The target was organic hydroperoxide resistance protein from Aeromicrobium phragmitis.

Target sequence: MPTGLGRASIVGTSHDERFPVPEKIVYTASVTSTGDGRNGHVRSADGLIDTDVRAPQEMGGEGGATNPEQLFAAGYAACFHSALKATSKQHGVEIVDSAVTADVGIGPKEGGGFELAVTLNVELGGGISQEDGQRAVEAAHEVCP

Starting minibinder: GLLFEEEFESPDGVPIRIRMYRDPDDPDRLIITIDLRPPSPESFLRHFLKALSFYFKILLENQ

Computed backbone of the complex, before any changes:
């Protein structure tokens, strides 16, 4: 009956609760923001992220550190890159020499709120043929529904 | 030149354009450019989470 209580886990059943916990969680990333948020610091529980956050100078901030937009862009580029490679393989193309750049632009929207302009720039090297490039385009279409 | 171009909308109405061309600075590379115009940060977050979800689904299927 005794359990270690140093880091208690919350476990619940899902069918009668408004906030169910999935039956099998494979991985949980944990990151803490402190300070004023966009002017502060973020640290992951494992220390792999440990950095100041500052608004970019283009938005009137101090600059000189990362920001939520850059962190989203990093995650998006990495996830899209992996999904593209896996989906291309399902279409018969093994992408072995590639890079993905994500540009995430944000601006005020007419009528209030914000709108985004997002570009994923995919470089496919290794002398890839136009036919294999076309299959990678088909894969990209699937990843960006 | 431009080798491929398609414009479409995601099921939730986000405009997307895909273009492909041979890299003018390196003829051994192709460039695929994907432009998305989410109408809000919330719309973009859904697309980010879908990309994350899709990758995870593929990992599970390849076990």
């Amino acid at each position: 009956m005794p359990t270690g209580l140093g880091r208690a886990s919350i476990v619940g059943t899902s069918h009668d609760e408004r906030f169910p916990v999935p039956e099998k969680i494979v991985y949980t990333a944990s990151v803490t923001s402190t300070g004023d948020g966009r002017n502060g610091h973020v640290r992951s529980a494992d220390g792999l992220i440990d950095t100041d956050v500052r608004a970019p100078q283009e938005m009137g901030g101090e600059g000189g550190a990362t920001n939520p937009e850059q962190l989203f862009a990093a995650g998006y580029a990495a996830c899209f890159h992996s999904a593209l490679k896996a989906t291309s393989k399902q279409h018969g193309v093994e992408i072995v020499d590639s890079a993905v750049t994500a540009d995430v632009g944000i601006g005020p929207k007419e009528g209030g709120g914000f709108e985004l302009a997002v570009t994923l720039n995919v470089e496919l090297g290794g002398g890839i043929s136009q036919e294999d490039g076309q299959r990678a385009v088909e894969a990209a279409h699937e990843v960006c529904p | 030149g431009l080798l491929f171009e398609e414009e479409f909308e995601s099921p939730d109405g986000v405009p997307i354009r895909i273009r492909m061309y041979r890299d003018p600075d390196d003829p051994d590379r192709l460039i695929i450019t994907i432009d998305l115009r989410p109408p809000s940060p919330e719309s973009f977050l859904r697309h980010f989470l879908k990309a994350l979800s899709f990758y995870f689904k593929i990992l599970l299927e390849n076990q």

All structures were computed, and every verdict on binding is a prediction from a modelled interface, not a measurement.

We began with a candidate carrying p.Phe4Tyr, p.Phe44Leu and p.Lys50Arg, whose predicted interface was likely better than the starting design's. In the binder's helix, Phe44 had rested on the target's Tyr76, Val104, Leu116 and Val118. The smaller leucine touched Val118 and Phe72, and the binder's Phe48 now reached Phe72 too, suggesting that this hydrophobic patch had repacked. Tyr4, on the first strand, kept the old contacts with target Gln134 and Val137, while neither side chain at 50 made steady contact. No one mutation could take the credit, and all three went into the working design.

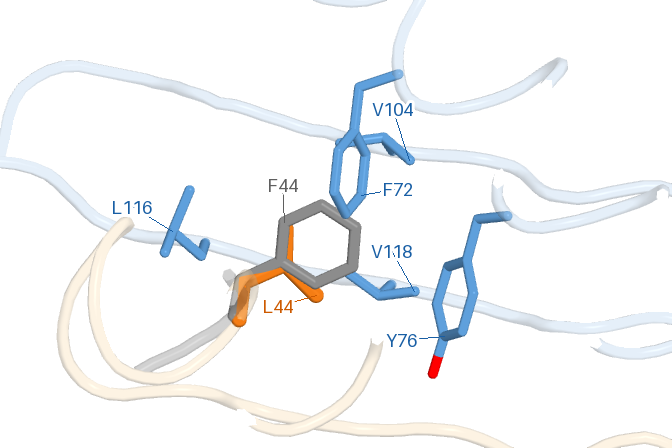
Here is p.Phe44Leu among target Phe72, Tyr76, Val104, Leu116 and Val118, with the old side chain gray, the new one orange and the target blue. Throughout, dashed lines are the polar contacts of just the one model drawn; a bond that most other predictions lack is treated as absent in the text.

Carrying p.Asp35Glu, the next candidate was expected to attach about as firmly as the working design. Asp35, on the binder's third strand, had hydrogen-bonded to target Thr119, whereas the longer glutamate only grazed Val118 and Thr119. That bond apparently mattered little, and we kept aspartate.

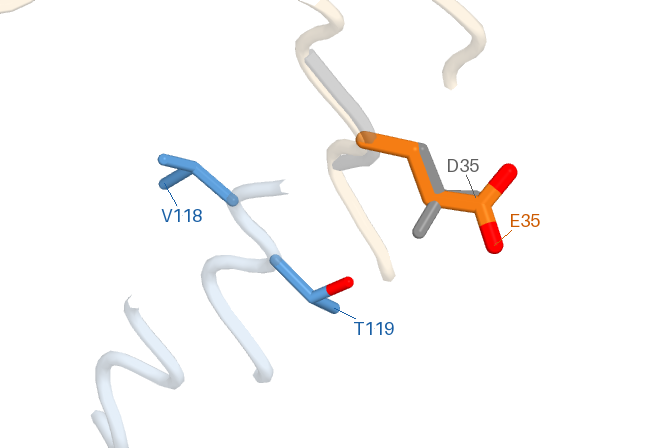
This is p.Asp35Glu beside target Val118 and Thr119.

Then came p.Leu3Tyr, p.Leu30Phe and p.Pro41Val, for which predicted binding strength seemed lower. Tyr3 lay on target Gln130, as leucine had. On the third strand, Phe30 kept the backbone bond to Leu124 and the packing on Ile128, and added Gln130. But the binder's Arg22 lost its hydrogen bond to the Ile128 backbone, and Val41, in the helix, hardly reached Leu116, where proline had rested. Either loss might have contributed, and the set was dropped.

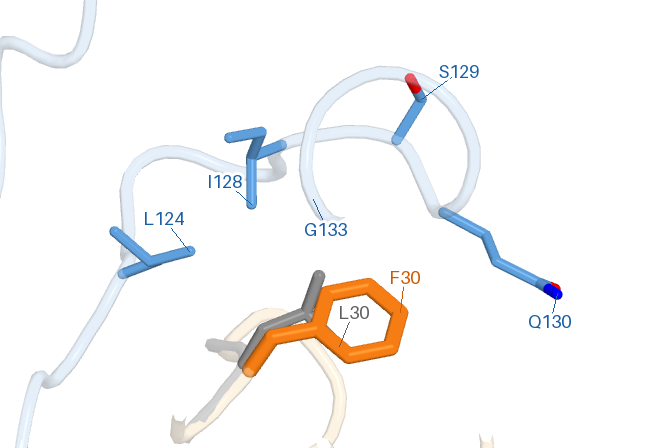
Here p.Leu30Phe sits near target Leu124, Ile128 and Gln130.

With p.Pro39Leu, the modelled effect on binding appeared neutral. Proline, in the loop before the binder's helix, had only brushed target Phe114. Leucine packed on Leu116 and Ala117 and, having the backbone NH that proline lacks, hydrogen-bonded to Leu116. However, the binder's neighbouring Pro38 came off Leu116 and Val118. It looked like an even trade, and proline stayed.

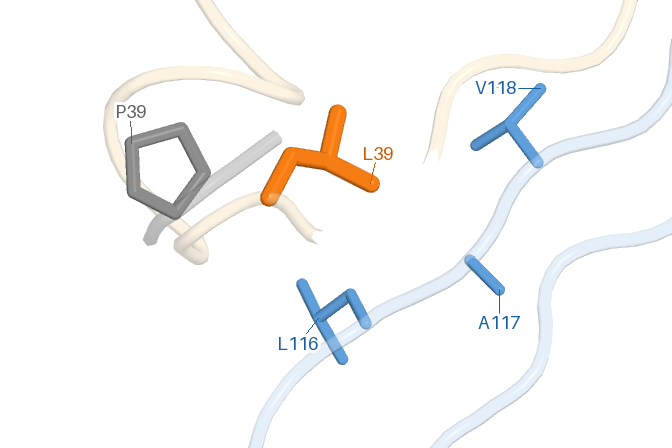
This view shows p.Pro39Leu with target Leu116, Ala117 and Val118.

The next candidate combined p.Glu6Arg and p.Glu9Ile, and its predicted grip was tighter than before. Both sat on the binder's first strand. Glu6 had hydrogen-bonded to target His141, and arginine packed against that ring instead, while position 9 had no steady partner either way. The contacts did not really explain the gain, though shedding two negative charges might have suited a target surface bearing glutamates. Both mutations joined the working design.

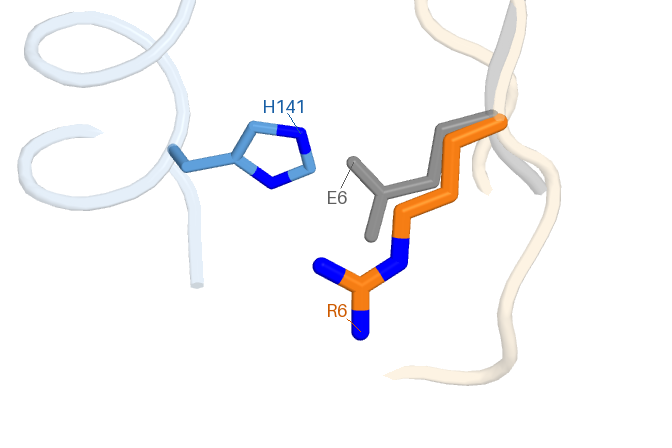
Here is p.Glu6Arg next to target His141.

Placed in that working design, p.Ile18Ala and p.Ile58Pro shifted predicted binding very unfavorably. Ile18, on the second strand, had covered target His141, and alanine made no lasting contact. Ile58, in the helix, had met target Ala86 and Gln90, and proline merely skimmed Ala86. The binder's Tyr4 and Met20 also left Val137. Lost hydrophobic cover and proline's tendency to break helices were both plausible causes. Neither mutation was kept.

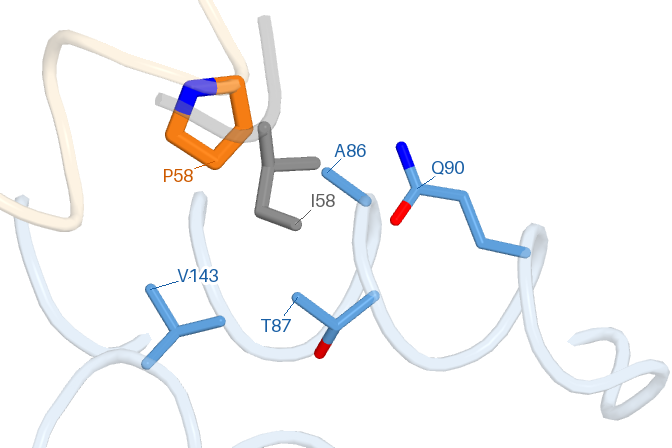
This is p.Ile58Pro facing target Ala86, Thr87 and Gln90.

For p.Leu30Lys alone, the predicted interface was likely far worse than the working design's. Lysine retained the contacts with target Leu124 and Ile128, reached Gln130 and even hydrogen-bonded to the Ile128 backbone. Yet the binder's Arg22 lost its own bond there, just as it had in the phenylalanine candidate. I inferred that a longer or bulkier side chain disturbed this corner, with a charge perhaps adding to the cost. Leucine stayed.

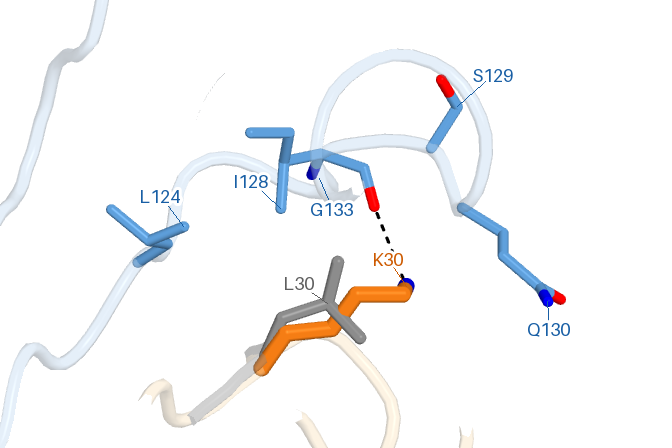
Here p.Leu30Lys lies by target Leu124, Ile128 and Gln130.

Carrying p.Met20Gln, p.Asp28Glu and p.Leu45Phe, the binder was expected to attach much less firmly. Met20, on the second strand, had lain over Gly133 and Val137 of a target helix, and the polar glutamine moved to Gln130. Glu28, in a loop, kept aspartate's contacts with target Gly127 and added a hydrogen bond. Position 45, in the binder's helix, had no steady contact before or after. Uncovering Val137 was my suspect, though nothing isolated it, and we discarded all three.

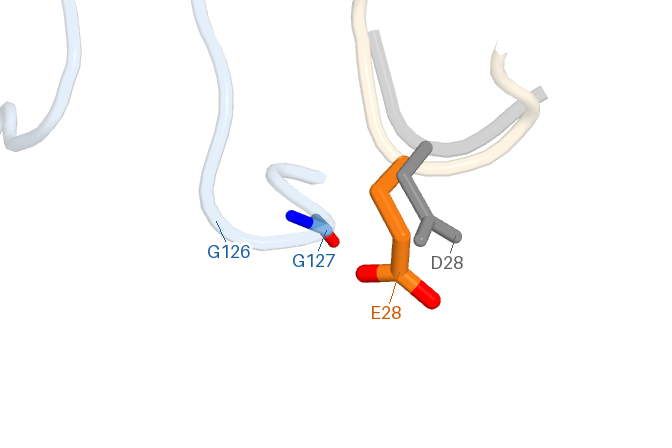
This view shows p.Asp28Glu at target Gly126 and Gly127.

For p.Ala51Leu, predicted binding strength seemed higher than for the working design. From the binder's helix, alanine had scarcely reached target Tyr76, Cys79, Ala83 and Val143. Leucine packed against Tyr76 and Phe80, and the binder's Leu44 also settled onto Tyr76, although its Phe54 left Glu142 and Val143. The larger side chain probably filled spare room beside the aromatic rings, and it entered the working design.

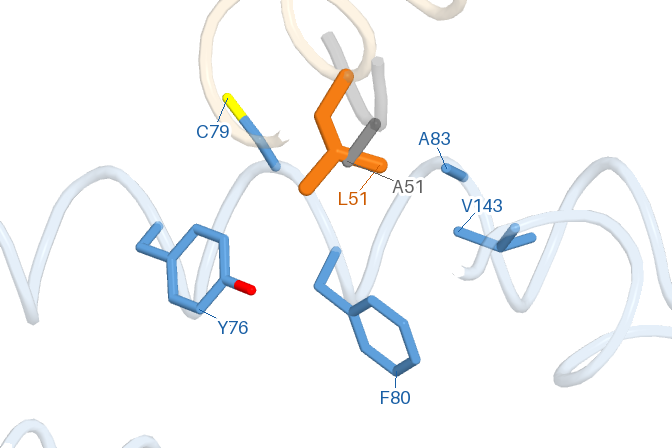
Here is p.Ala51Leu among target Tyr76, Cys79, Phe80, Ala83 and Val143.

One turn along the helix, p.Tyr55His appeared neutral for predicted binding. Tyrosine had leaned on target Ser82, and the smaller histidine ring only just reached it. That contact seemed to contribute little, and we retained tyrosine.

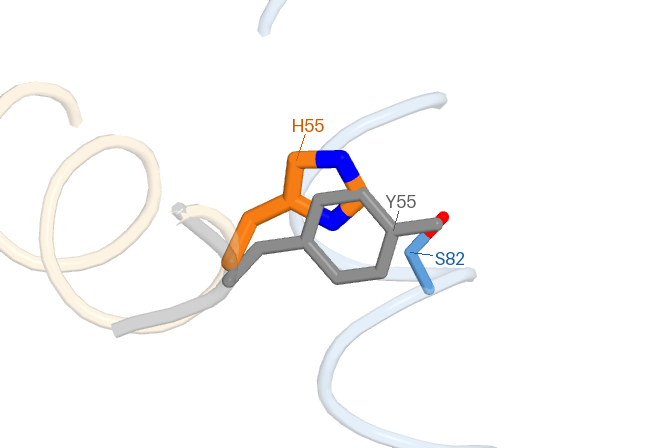
This is p.Tyr55His opposite target Ser82.

With p.Val14Ile and p.Thr33Ile, the modelled grip was looser than before. On the second strand, Val14 had touched target Pro145, and isoleucine lost that contact, as did the binder's Ile16. On the third, Thr33 had hydrogen-bonded to target Asn121, which isoleucine, lacking a hydroxyl, only brushed. Either change could have been responsible, and both were set aside.

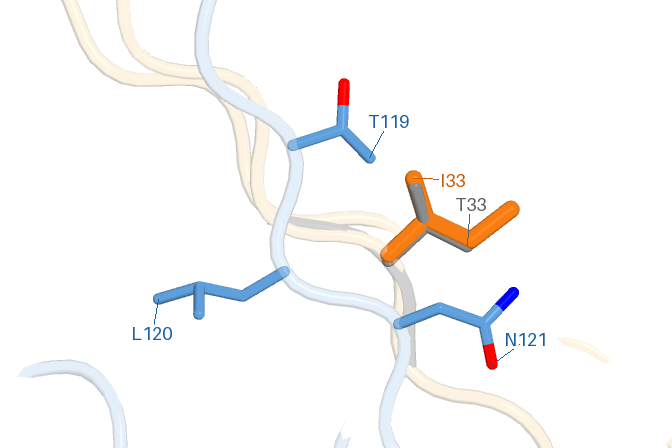
Here p.Thr33Ile faces target Thr119, Leu120 and Asn121.

Together, p.Ile18Pro, p.Ile32Val and p.Ile34Ala shifted predicted binding sharply for the worse. Ile18 had rested on target His141, Ile32 on Leu124, Ala136 and Val137, and Ile34 on Phe80, Leu120 and Cys144. This candidate could not be placed reliably on the target, so I had no new contacts to interpret. Shrinking two central side chains and putting proline into a strand might have undermined both interface and fold. The isoleucines stayed.

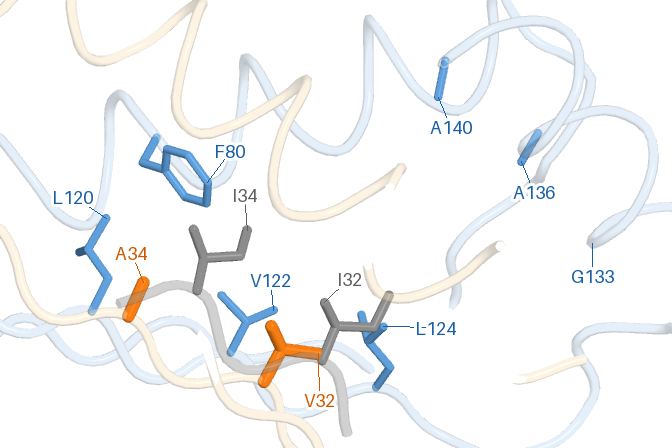
This view shows p.Ile32Val and p.Ile34Ala with target Phe80, Leu120, Val122, Leu124 and Ala136.

For p.Asp12Glu, p.Ile32His and p.Leu51Val, the predicted interface was likely much poorer than the working design's. Glu12, in a loop, lost aspartate's contact with target Pro145. His32 kept the backbone bond to Val122 but left Ala136 and put a polar ring among hydrophobic side chains. Val51 touched Val143 in place of Tyr76 and Phe80, which fitted the idea that this position needed leucine's reach. The blame could not be divided, and none was kept.

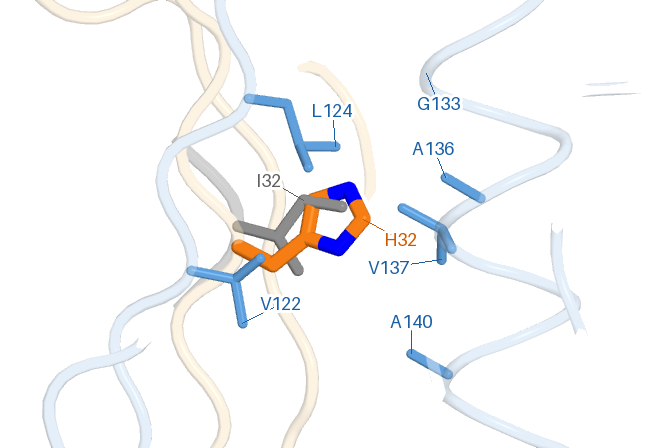
Here is p.Ile32His among target Val122, Leu124, Ala136 and Val137.

Carrying p.Ser10Asp, p.Met20Ile and p.Thr33Ile, the binder was expected to attach less firmly. On the first strand, Ser10 had grazed target Pro145, and aspartate hydrogen-bonded to His141, but the binder's Tyr4 and Arg6 lost that histidine. Ile20 touched Gln130 and Gln134 and, like glutamine earlier, gave up Gly133 and Val137. Ile33 packed on Asn121 without threonine's hydrogen bond. These recurring losses were suggestive rather than decisive, and we left the set behind.

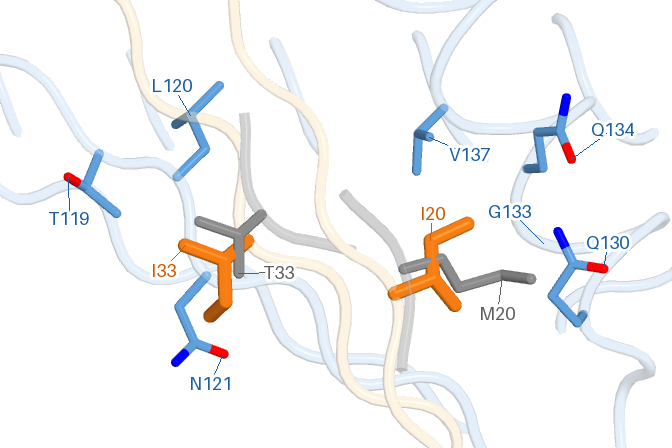
This view shows p.Met20Ile and p.Thr33Ile with target Asn121, Gln130, Gly133, Gln134 and Val137.

For p.Tyr4Leu with p.Asp28Glu, predicted binding strength seemed level with the working design. Leu4 lost tyrosine's hydrogen bond to target His141 and hardly met Gln134 or Val137. Perhaps in compensation, the binder's Ile18 picked up Val137 and its Arg6 formed a salt bridge with Glu138. Glu28 held Gly127 through the backbone, as aspartate had. The working design stood.

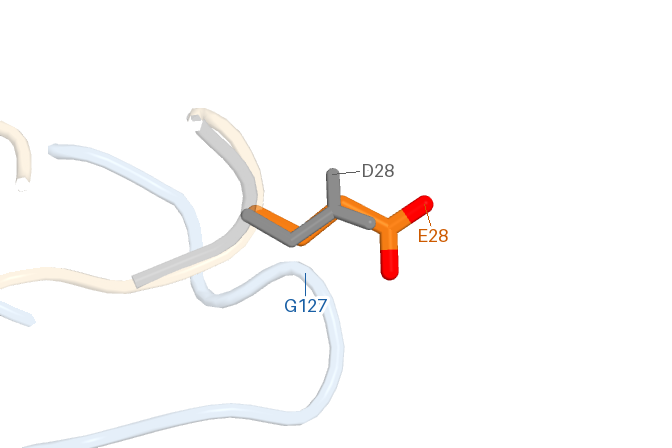
Here p.Asp28Glu sits against target Gly127.

The combination of p.Asp28Glu, p.Leu44Gly and p.Leu52Arg appeared to compromise predicted binding severely. Glu28 again kept its contacts, so suspicion fell on the helix. Leu44 had by now been packing on target Phe72, Tyr76, Leu116 and Val118, and glycine, with no side chain, presumably left a hollow. Arg52 still touched Cys79 but brought a charge where leucine had been nonpolar. We dropped all three.

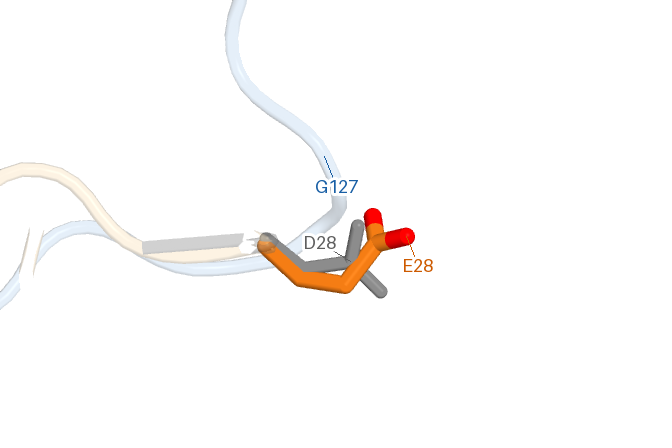
This is p.Asp28Glu with target Gly127.

When p.Asp35Glu was tried in the updated working design, the predicted grip was about as tight as before. Glutamate again gave up the hydrogen bond to target Thr119 and only skirted Val118 and Thr119, supporting the view that this bond was dispensable. Aspartate remained.

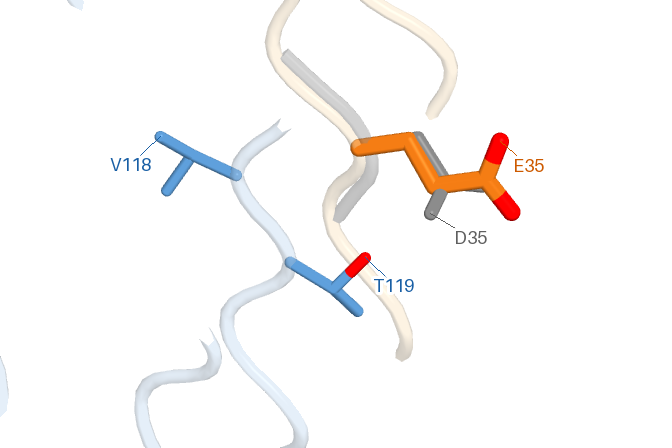
Here is p.Asp35Glu near target Val118 and Thr119.

The best design overall therefore carried p.Phe4Tyr, p.Glu6Arg, p.Glu9Ile, p.Phe44Leu, p.Lys50Arg and p.Ala51Leu. It was predicted to bind far better than the start, with a confidently modelled interface in which Arg50 now hydrogen-bonded to the backbone of target Cys144.

Final sequence: GLLYEREFISPDGVPIRIRMYRDPDDPDRLIITIDLRPPSPESLLRHFLRLLSFYFKILLENQ

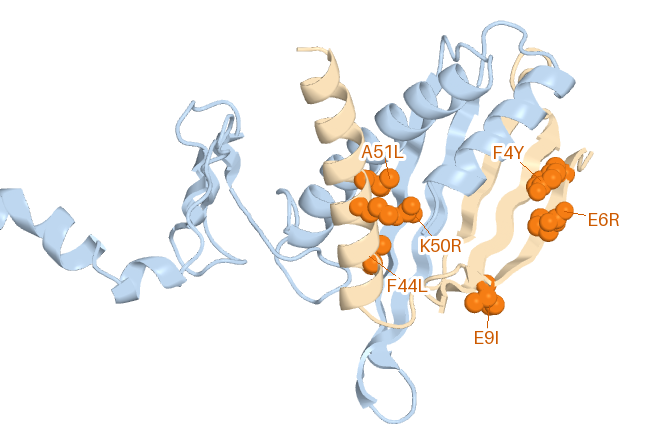
This is the whole final complex, with the target pale blue, the binder pale orange and the side chains that differ from the start as orange spheres.

So what did this target want? The predictions favored a binder strand whose backbone, at positions 30, 32, 34 and 36, paired with target Leu124, Val122, Leu120 and Val118. They favored aliphatic side chains along it: leucine at 30 and 36, and isoleucine at 32 and 34. Beside these, the binder's Ile18 covered target His141 and its Met20 covered Val137, while Arg22 and Thr33 supplied hydrogen bonds.

On the binder's helix, the predictions favored hydrophobic residues at 44, 48 and 51 against target Phe72, Tyr76 and Phe80. Leucine at 51 was the only gain traced to a single mutation. Binder positions 4, 28, 35, 39 and 55 tolerated the substitutions tried, though with no predicted benefit.

The clearest thing to avoid was lysine at binder position 30. On the weaker evidence of combined mutations, the predictions also disfavored shrinking the central hydrophobic side chains, making them polar, replacing Thr33 with isoleucine, and putting proline or glycine into the strands or helix that faced the target.